Substitutions in a minibinder against a DUF3276 family protein

The target is a DUF3276 family protein from Spirochaetales, possibly a single domain of it.

Target sequence: MGQRGELFSTRFFAEEGRKTYFFNVKENRYHDIYLNIVESRKTERGFRRSSVVVFQENLDMFAISIEQVISCIQHRQDNCGQSFTVDNGRREYTLKLASQGKPALQITESRQDDSGFHREMVYVSTGVLDIFMARFKSALSYANTAIQNGRGYAEPETSTPYQTDSDD

Starting binder: MSREERRRAAARLRELIERLAAVRTDVAEAERLLREIAELFRALGLDNFRMPPVGGDLEAFFSQVKTAAKMSAVLLRQYERRARR

Backbone model:
Amino acid sequence: MGQRGELFSTRFFAEEGRKTYFFNVKENRYHDIYLNIVESRKTERGFRRSSVVVFQENLDMFAISIEQVISCIQHRQDNCGQSFTVDNGRREYTLKLASQGKPALQITESRQDDSGFHREMVYVSTGVLDIFMARFKSALSYANTAIQNGRGYAEPETSTPYQTDSDD
Amino acid sequence: MSREERRRAAARLRELIERLAAVRTDVAEAERLLREIAELFRALGLDNFRMPPVGGDLEAFFSQVKTAAKMSAVLLRQYERRARR
Repeated sequence: MGQRGELFSTRFFAEEGRKTYFFNVKENRYHDIYLNIVESRKTERGFRRSSVVVFQENLDMFAISIEQVISCIQHRQDNCGQSFTVDNGRREYTLKLASQGKPALQITESRQDDSGFHREMVYVSTGVLDIFMARFKSALSYANTAIQNGRGYAEPETSTPYQTDSDD
Repeated sequence: MSREERRRAAARLRELIERLAAVRTDVAEAERLLREIAELFRALGLDNFRMPPVGGDLEAFFSQVKTAAKMSAVLLRQYERRARR
């Protein structure tokens, strides 16, 4: 909840509490705004997290893609999916209806940097796509407002979340 | 690719994206535009996107066409911002 640089957070619970999805709008040290989508899943040994990060310059592409793929799934169309690259090909997002097991939206973030290749996957059961999309839109609206109000590209200052500095 | 060739490619992309956004019922035209847009993004070495084909549902197809036009416009705008540097 109260992490350093967090400007907004919303969540919902799924699978009778076994999963929680967080939609966090955060600001890094350089005042760039980013969206962090977290799937927290209860296991026998505690909670396991997967998280996807979308930086402000990529929010438009991501929003267009996820809205289209979710609409495709909800209208039961064939071959629901989309992928796109950003950061000159160093980062790729893939959204699709998972082809194995229980039907779910699969969101994959893949990236290549100096430390190697990284991949994160978030799964969303088709039964909760409407609430997932509603919470995503709430976070996206906040992020866009923050960007428009000059947060994100401001000169470096001490990063101060609206919650409390003590949570850092 | 030369600076002049890049400028021509961007201008052509803008024109093709506008045409794509205006297509309402012509499947063959939409498919032709999608291919040419993808080729130009590839020639410029730019980030790109992919959508799987949708079966015979024309409403779904033209919904994807609308989405592709929006995404292409975002990519072109990002390219043009970097080129002004």

All structures and binding effects described here were predicted by computation, and none was measured.

The first mutant, D47N, decreased predicted affinity. In the parent sequence, this loop aspartate hydrogen-bonded to target T85 and the backbone of D87, N88 and G89, and packed against T85, V86 and N88. Asparagine held no steady contact, and the binder also lost R50's backbone bond to target S83 and P52's packing on target G81. The two side chains are similar in size, so the target loop probably favors a carboxylate, which can accept several hydrogen bonds from backbone NH groups.

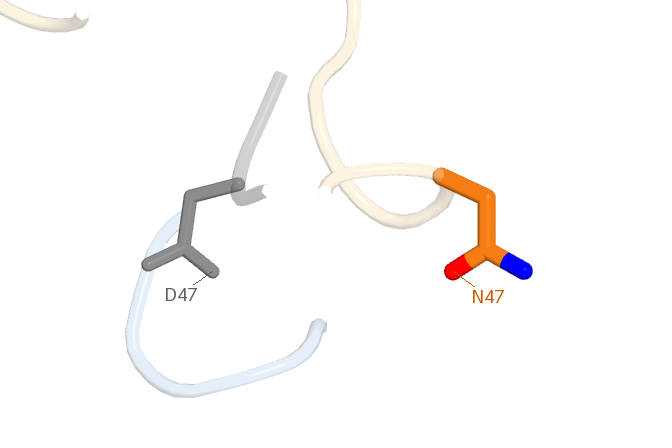
D47N, with the old binder laid onto the new pose, the old side chain gray and the new one orange; target residues, blue in these close-ups, are too distant to be drawn. Each close-up shows one of several predicted models, with close polar atoms joined by dashes; only those that persist from model to model count as bonds in the text.

A60N, in helix 3, left predicted affinity essentially unchanged. Alanine had only grazed target Q77, whereas asparagine packed against it and hydrogen-bonded to the backbone of target D78. The new bond may have merely replaced one to water. The substitution was not kept.

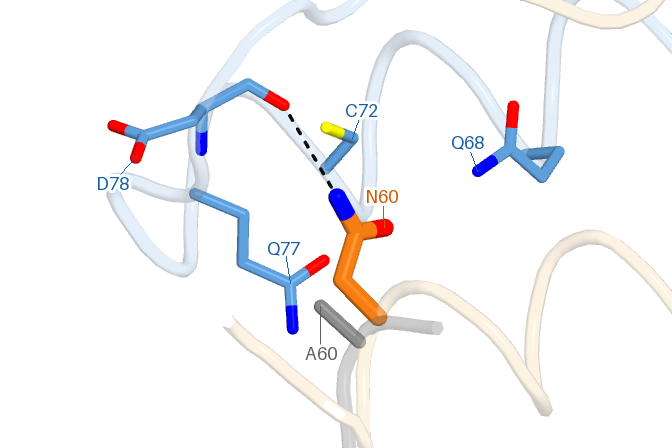
A60N with target Q68, C72, Q77 and D78.

M71E, also in helix 3, was far inferior by the score. Methionine had lain against target M61, I64, Q82 and F84, a largely hydrophobic patch spanning a helix and a strand. With glutamate, no reliable pose was found, likely because burying a charge there is costly.

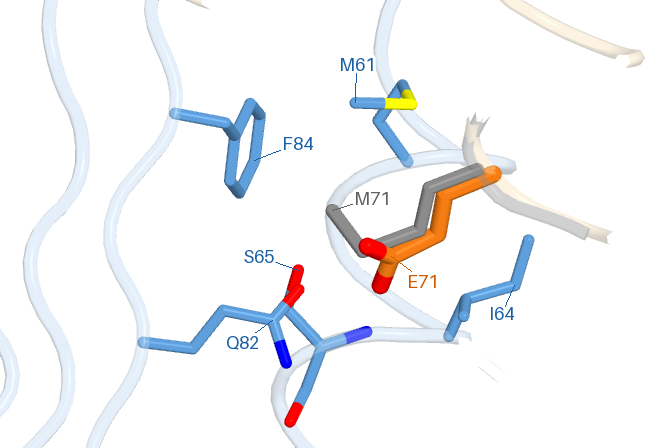
M71E laid onto the earlier design's pose, with target M61, I64, S65, Q82 and F84.

With the loop substitution N48F, predicted affinity decreased. Asparagine's backbone had hydrogen-bonded to both the backbone and side chain of target T85, while phenylalanine only brushed F84 and T85. The binder also lost D47's bond to target T85, P53's bond to N79 and L75's packing on M61, and its R81 came near the like-charged target R151. The bulky ring seems to have unsettled the loop.

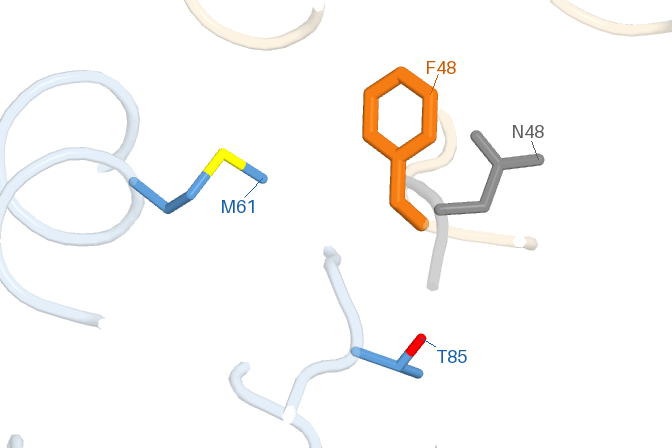
N48F with target M61 and T85.

The helix 3 double mutant Q64D/T67H brought a large decrease in predicted affinity. Binder Q64 had lightly touched target Q68, and T67 had packed against that same residue. The mutant could not be placed on the target with confidence, and the loss cannot be assigned to either substitution alone.

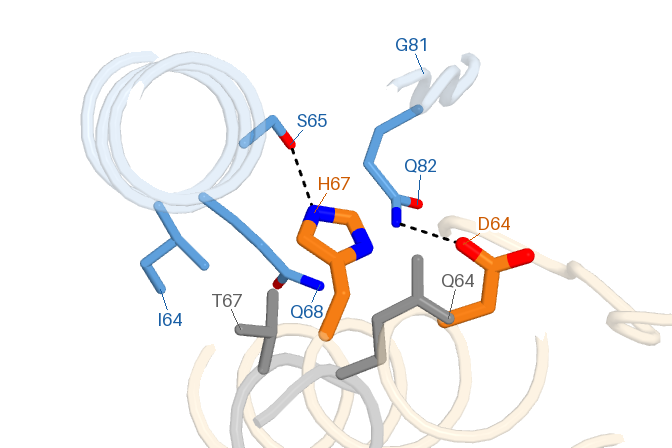
Q64D/T67H with target I64, S65, Q68, G81 and Q82.

N48D increased predicted affinity and became the parent sequence. Aspartate made the same backbone bonds to target T85 as asparagine had, so the contacts do not explain the gain. Unlike phenylalanine, it preserved the small size of the side chain, and its charge may have helped steady the loop.

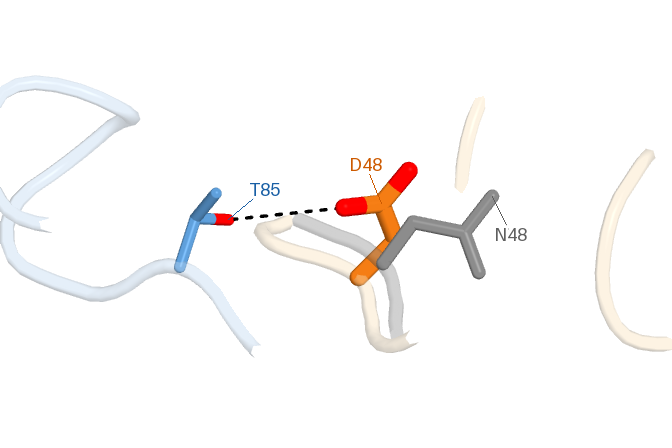
N48D with target T85.

D48H was inferior to this new parent by the score. Histidine kept the backbone-to-backbone bond with target T85 but lost the bond to its side chain, and binder M51 came off target Q82. Taken with N48F, this suggests that a ring fits poorly here, even though the position binds through its backbone.

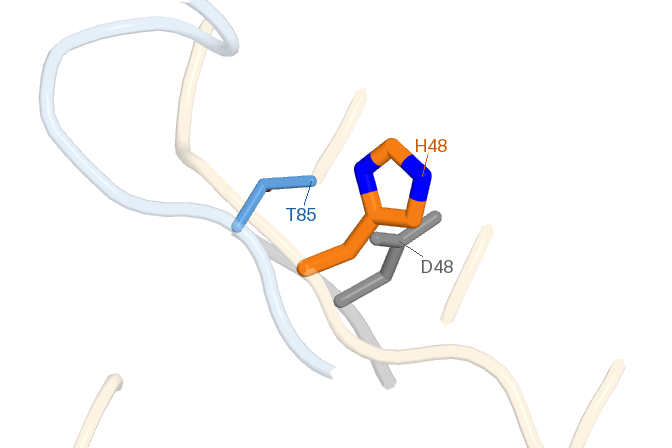
D48H with target T85.

For R7E/L46M, predicted affinity increased, and both substitutions were carried forward. Neither position 7, in helix 1, nor position 46, in the loop just before D47, had a steady target contact before or after. Any benefit was presumably indirect, and neither substitution was tested alone.

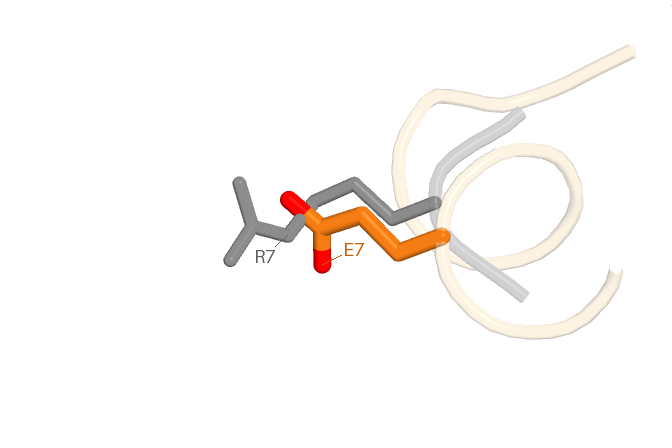
R7E, with no target residue close enough to be drawn.

Q64L, in helix 3, sharply decreased predicted affinity. Glutamine had no stable contact in the parent sequence, and leucine only skimmed target Q68, G81 and Q82, but the pose shifted. Binder D48 gained packing on target V86, while D47 lost its hydrogen bond to T85 and its packing on T85 and V86. Both mutants that replaced Q64 fared much worse, so glutamine may help maintain the binding geometry, although only this one isolated the position.

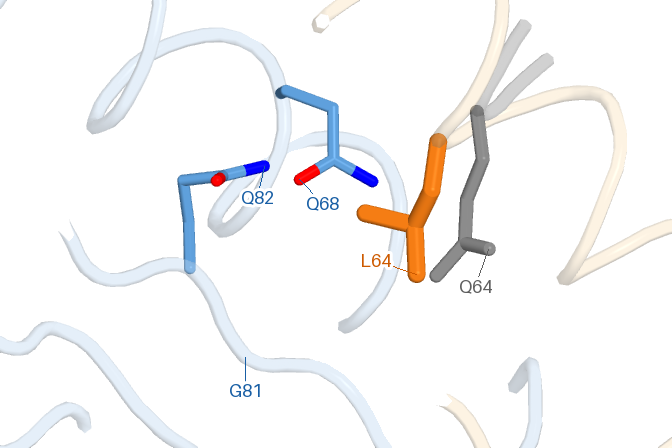
Q64L with target Q68, G81 and Q82.

R85V, at the binder's C-terminus, was level with the parent sequence by the score and was not adopted. Arginine had made glancing contact with target P156, and valine had no lasting contact, so there was apparently little to lose.

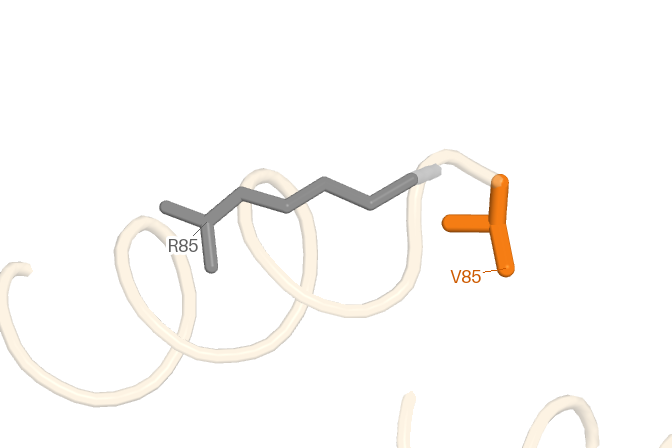
R85V, with the old binder laid onto the new pose and no target residue near enough to be drawn.

Predicted affinity decreased greatly with D47F. Of aspartate's hydrogen bonds to target T85, N88 and G89 and its packing on T85, V86 and N88, only the packing on N88 remained. Binder D48 also lost its bonds to T85, and binder F49 left target M61. A phenyl ring cannot replace those hydrogen bonds, and since asparagine also fell short, the site appears to need the carboxylate.

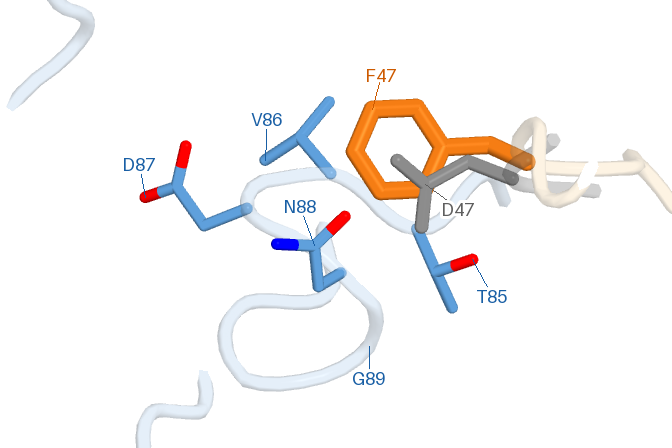
D47F with target T85, V86, D87, N88 and G89.

F41R, in helix 2, was superior by the score and joined the parent sequence. Neither side chain touched the target consistently, so the contacts offer no explanation. An effect on the binder's own fold is one possibility.

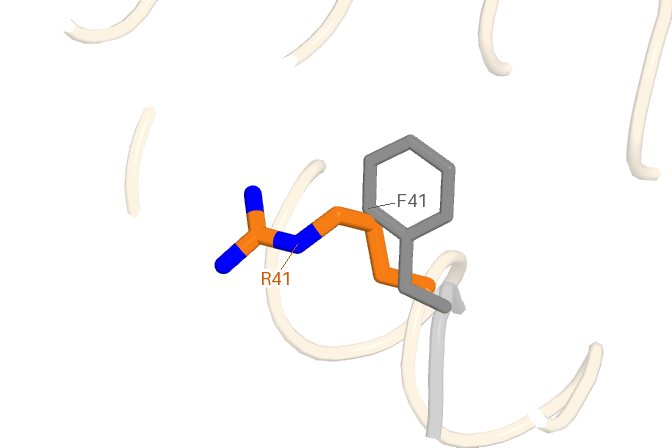
F41R, with no target residue within drawing range.

R77H, in helix 3, made no appreciable difference to predicted affinity and was set aside. Arginine had just reached target D60, and histidine formed no steady contact. Despite the opposite charges, the original pairing was probably too loose to matter.

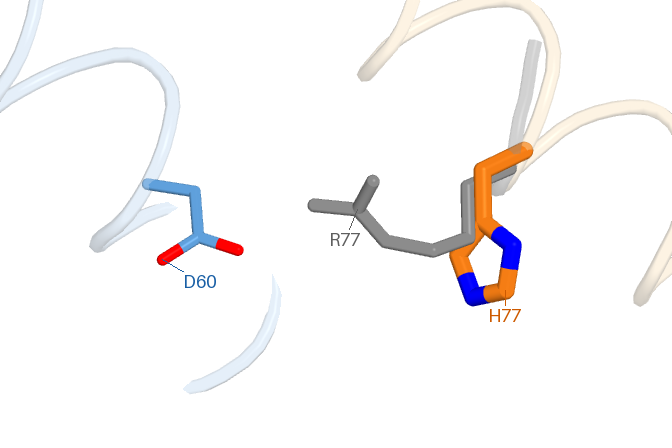
R77H with target D60.

The double mutant P52R/R85V also left predicted affinity about the same. At loop position 52, arginine retained proline's packing on target N79 and G81. It added a backbone bond to G81, possible because arginine has the backbone NH that proline lacks, and packed against target K96, bringing like charges together. Valine at 85 gave up the packing and salt bridge that arginine made with target E155 in this parent, and binder M71 lost contact with target Q82. Gains and losses may have cancelled, and neither substitution was kept.

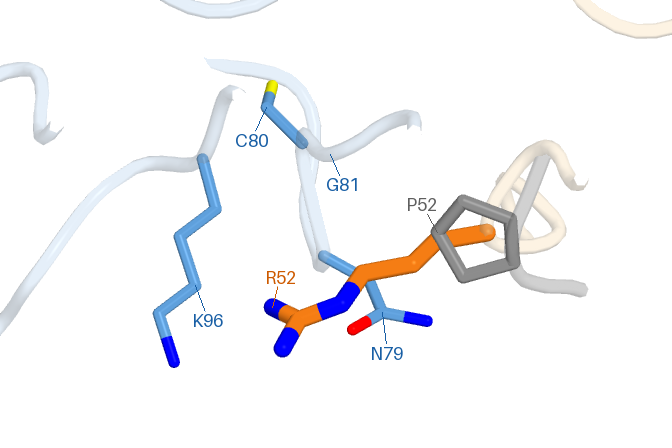
P52R with target N79, C80, G81 and K96.

L75F, in helix 3, was neither superior nor inferior by the score, and leucine stayed. Both side chains packed against target M61, suggesting that this spot accepts either hydrophobic residue without rewarding the larger one.

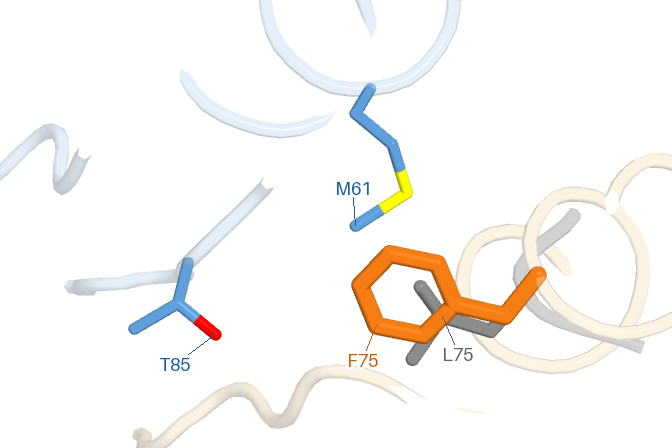
L75F with target M61 and T85.

M51F increased predicted affinity and was retained. Like methionine, phenylalanine at this loop position packed against target Q82. No new partner accounts for the gain, though a flat, more rigid side chain may sit better against the glutamine.

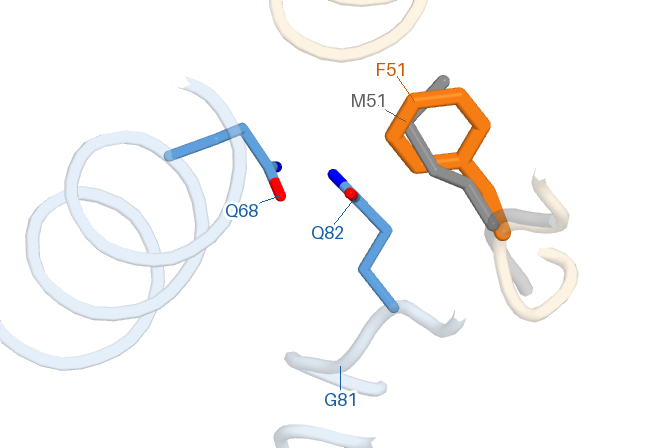
M51F with target Q68, G81 and Q82.

The best design overall carried R7E/F41R/L46M/N48D/M51F. It was far superior to the starting binder by the score, and its interface was predicted with confidence.

Final binder: MSREERERAAARLRELIERLAAVRTDVAEAERLLREIAELRRALGMDDFRFPPVGGDLEAFFSQVKTAAKMSAVLLRQYERRARR

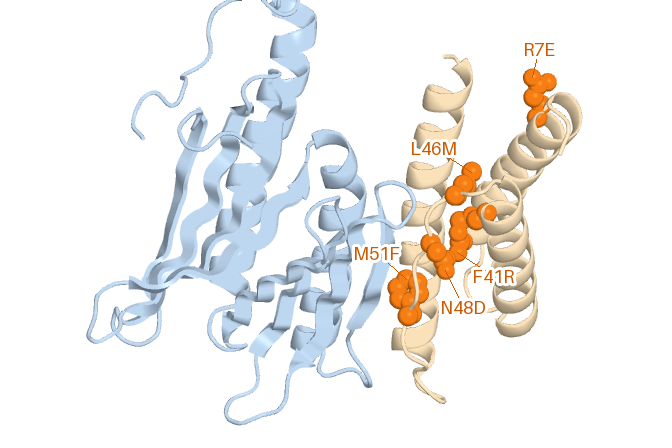
The final complex, with the target pale blue, the binder pale orange and the side chains that differ from the start shown as orange spheres.

The predictions favor a binder that holds this target in two ways. First, the loop from 47 to 53 runs along the target's 81–86 strand and the loops on either side. Position 47 needs aspartate to bond with target T85 and the D87–G89 backbone, and both asparagine and phenylalanine should be avoided. Position 48 pairs with T85 through its backbone and did best as aspartate, with rings disfavored. Binder F49 covers target F84, R50 bonds to S83 and forms a salt bridge with E92 in the final model, and phenylalanine is preferred at 51, against Q82. Binder P52 and P53 complete the stretch at target N79 and G81.

Second, helix 3 lies against the target's helical residues from E57 to Q68. The models favor a hydrophobic side chain at 71, where methionine fills the patch formed by target M61, I64, Q82 and F84, and glutamate should be avoided. Binder V74 and either leucine or phenylalanine at 75 cover target M61, while T67, K70 and Q78 meet target Q68, I64 and E57, respectively. Binder Q64 is best left alone despite its sparse contacts. The substitutions at peripheral positions 60, 77 and 85 offered no predicted benefit, whereas mutants that changed residues outside the interface did, so such residues are worth exploring while the loop's hydrogen bonds and the hydrophobic patch are kept intact.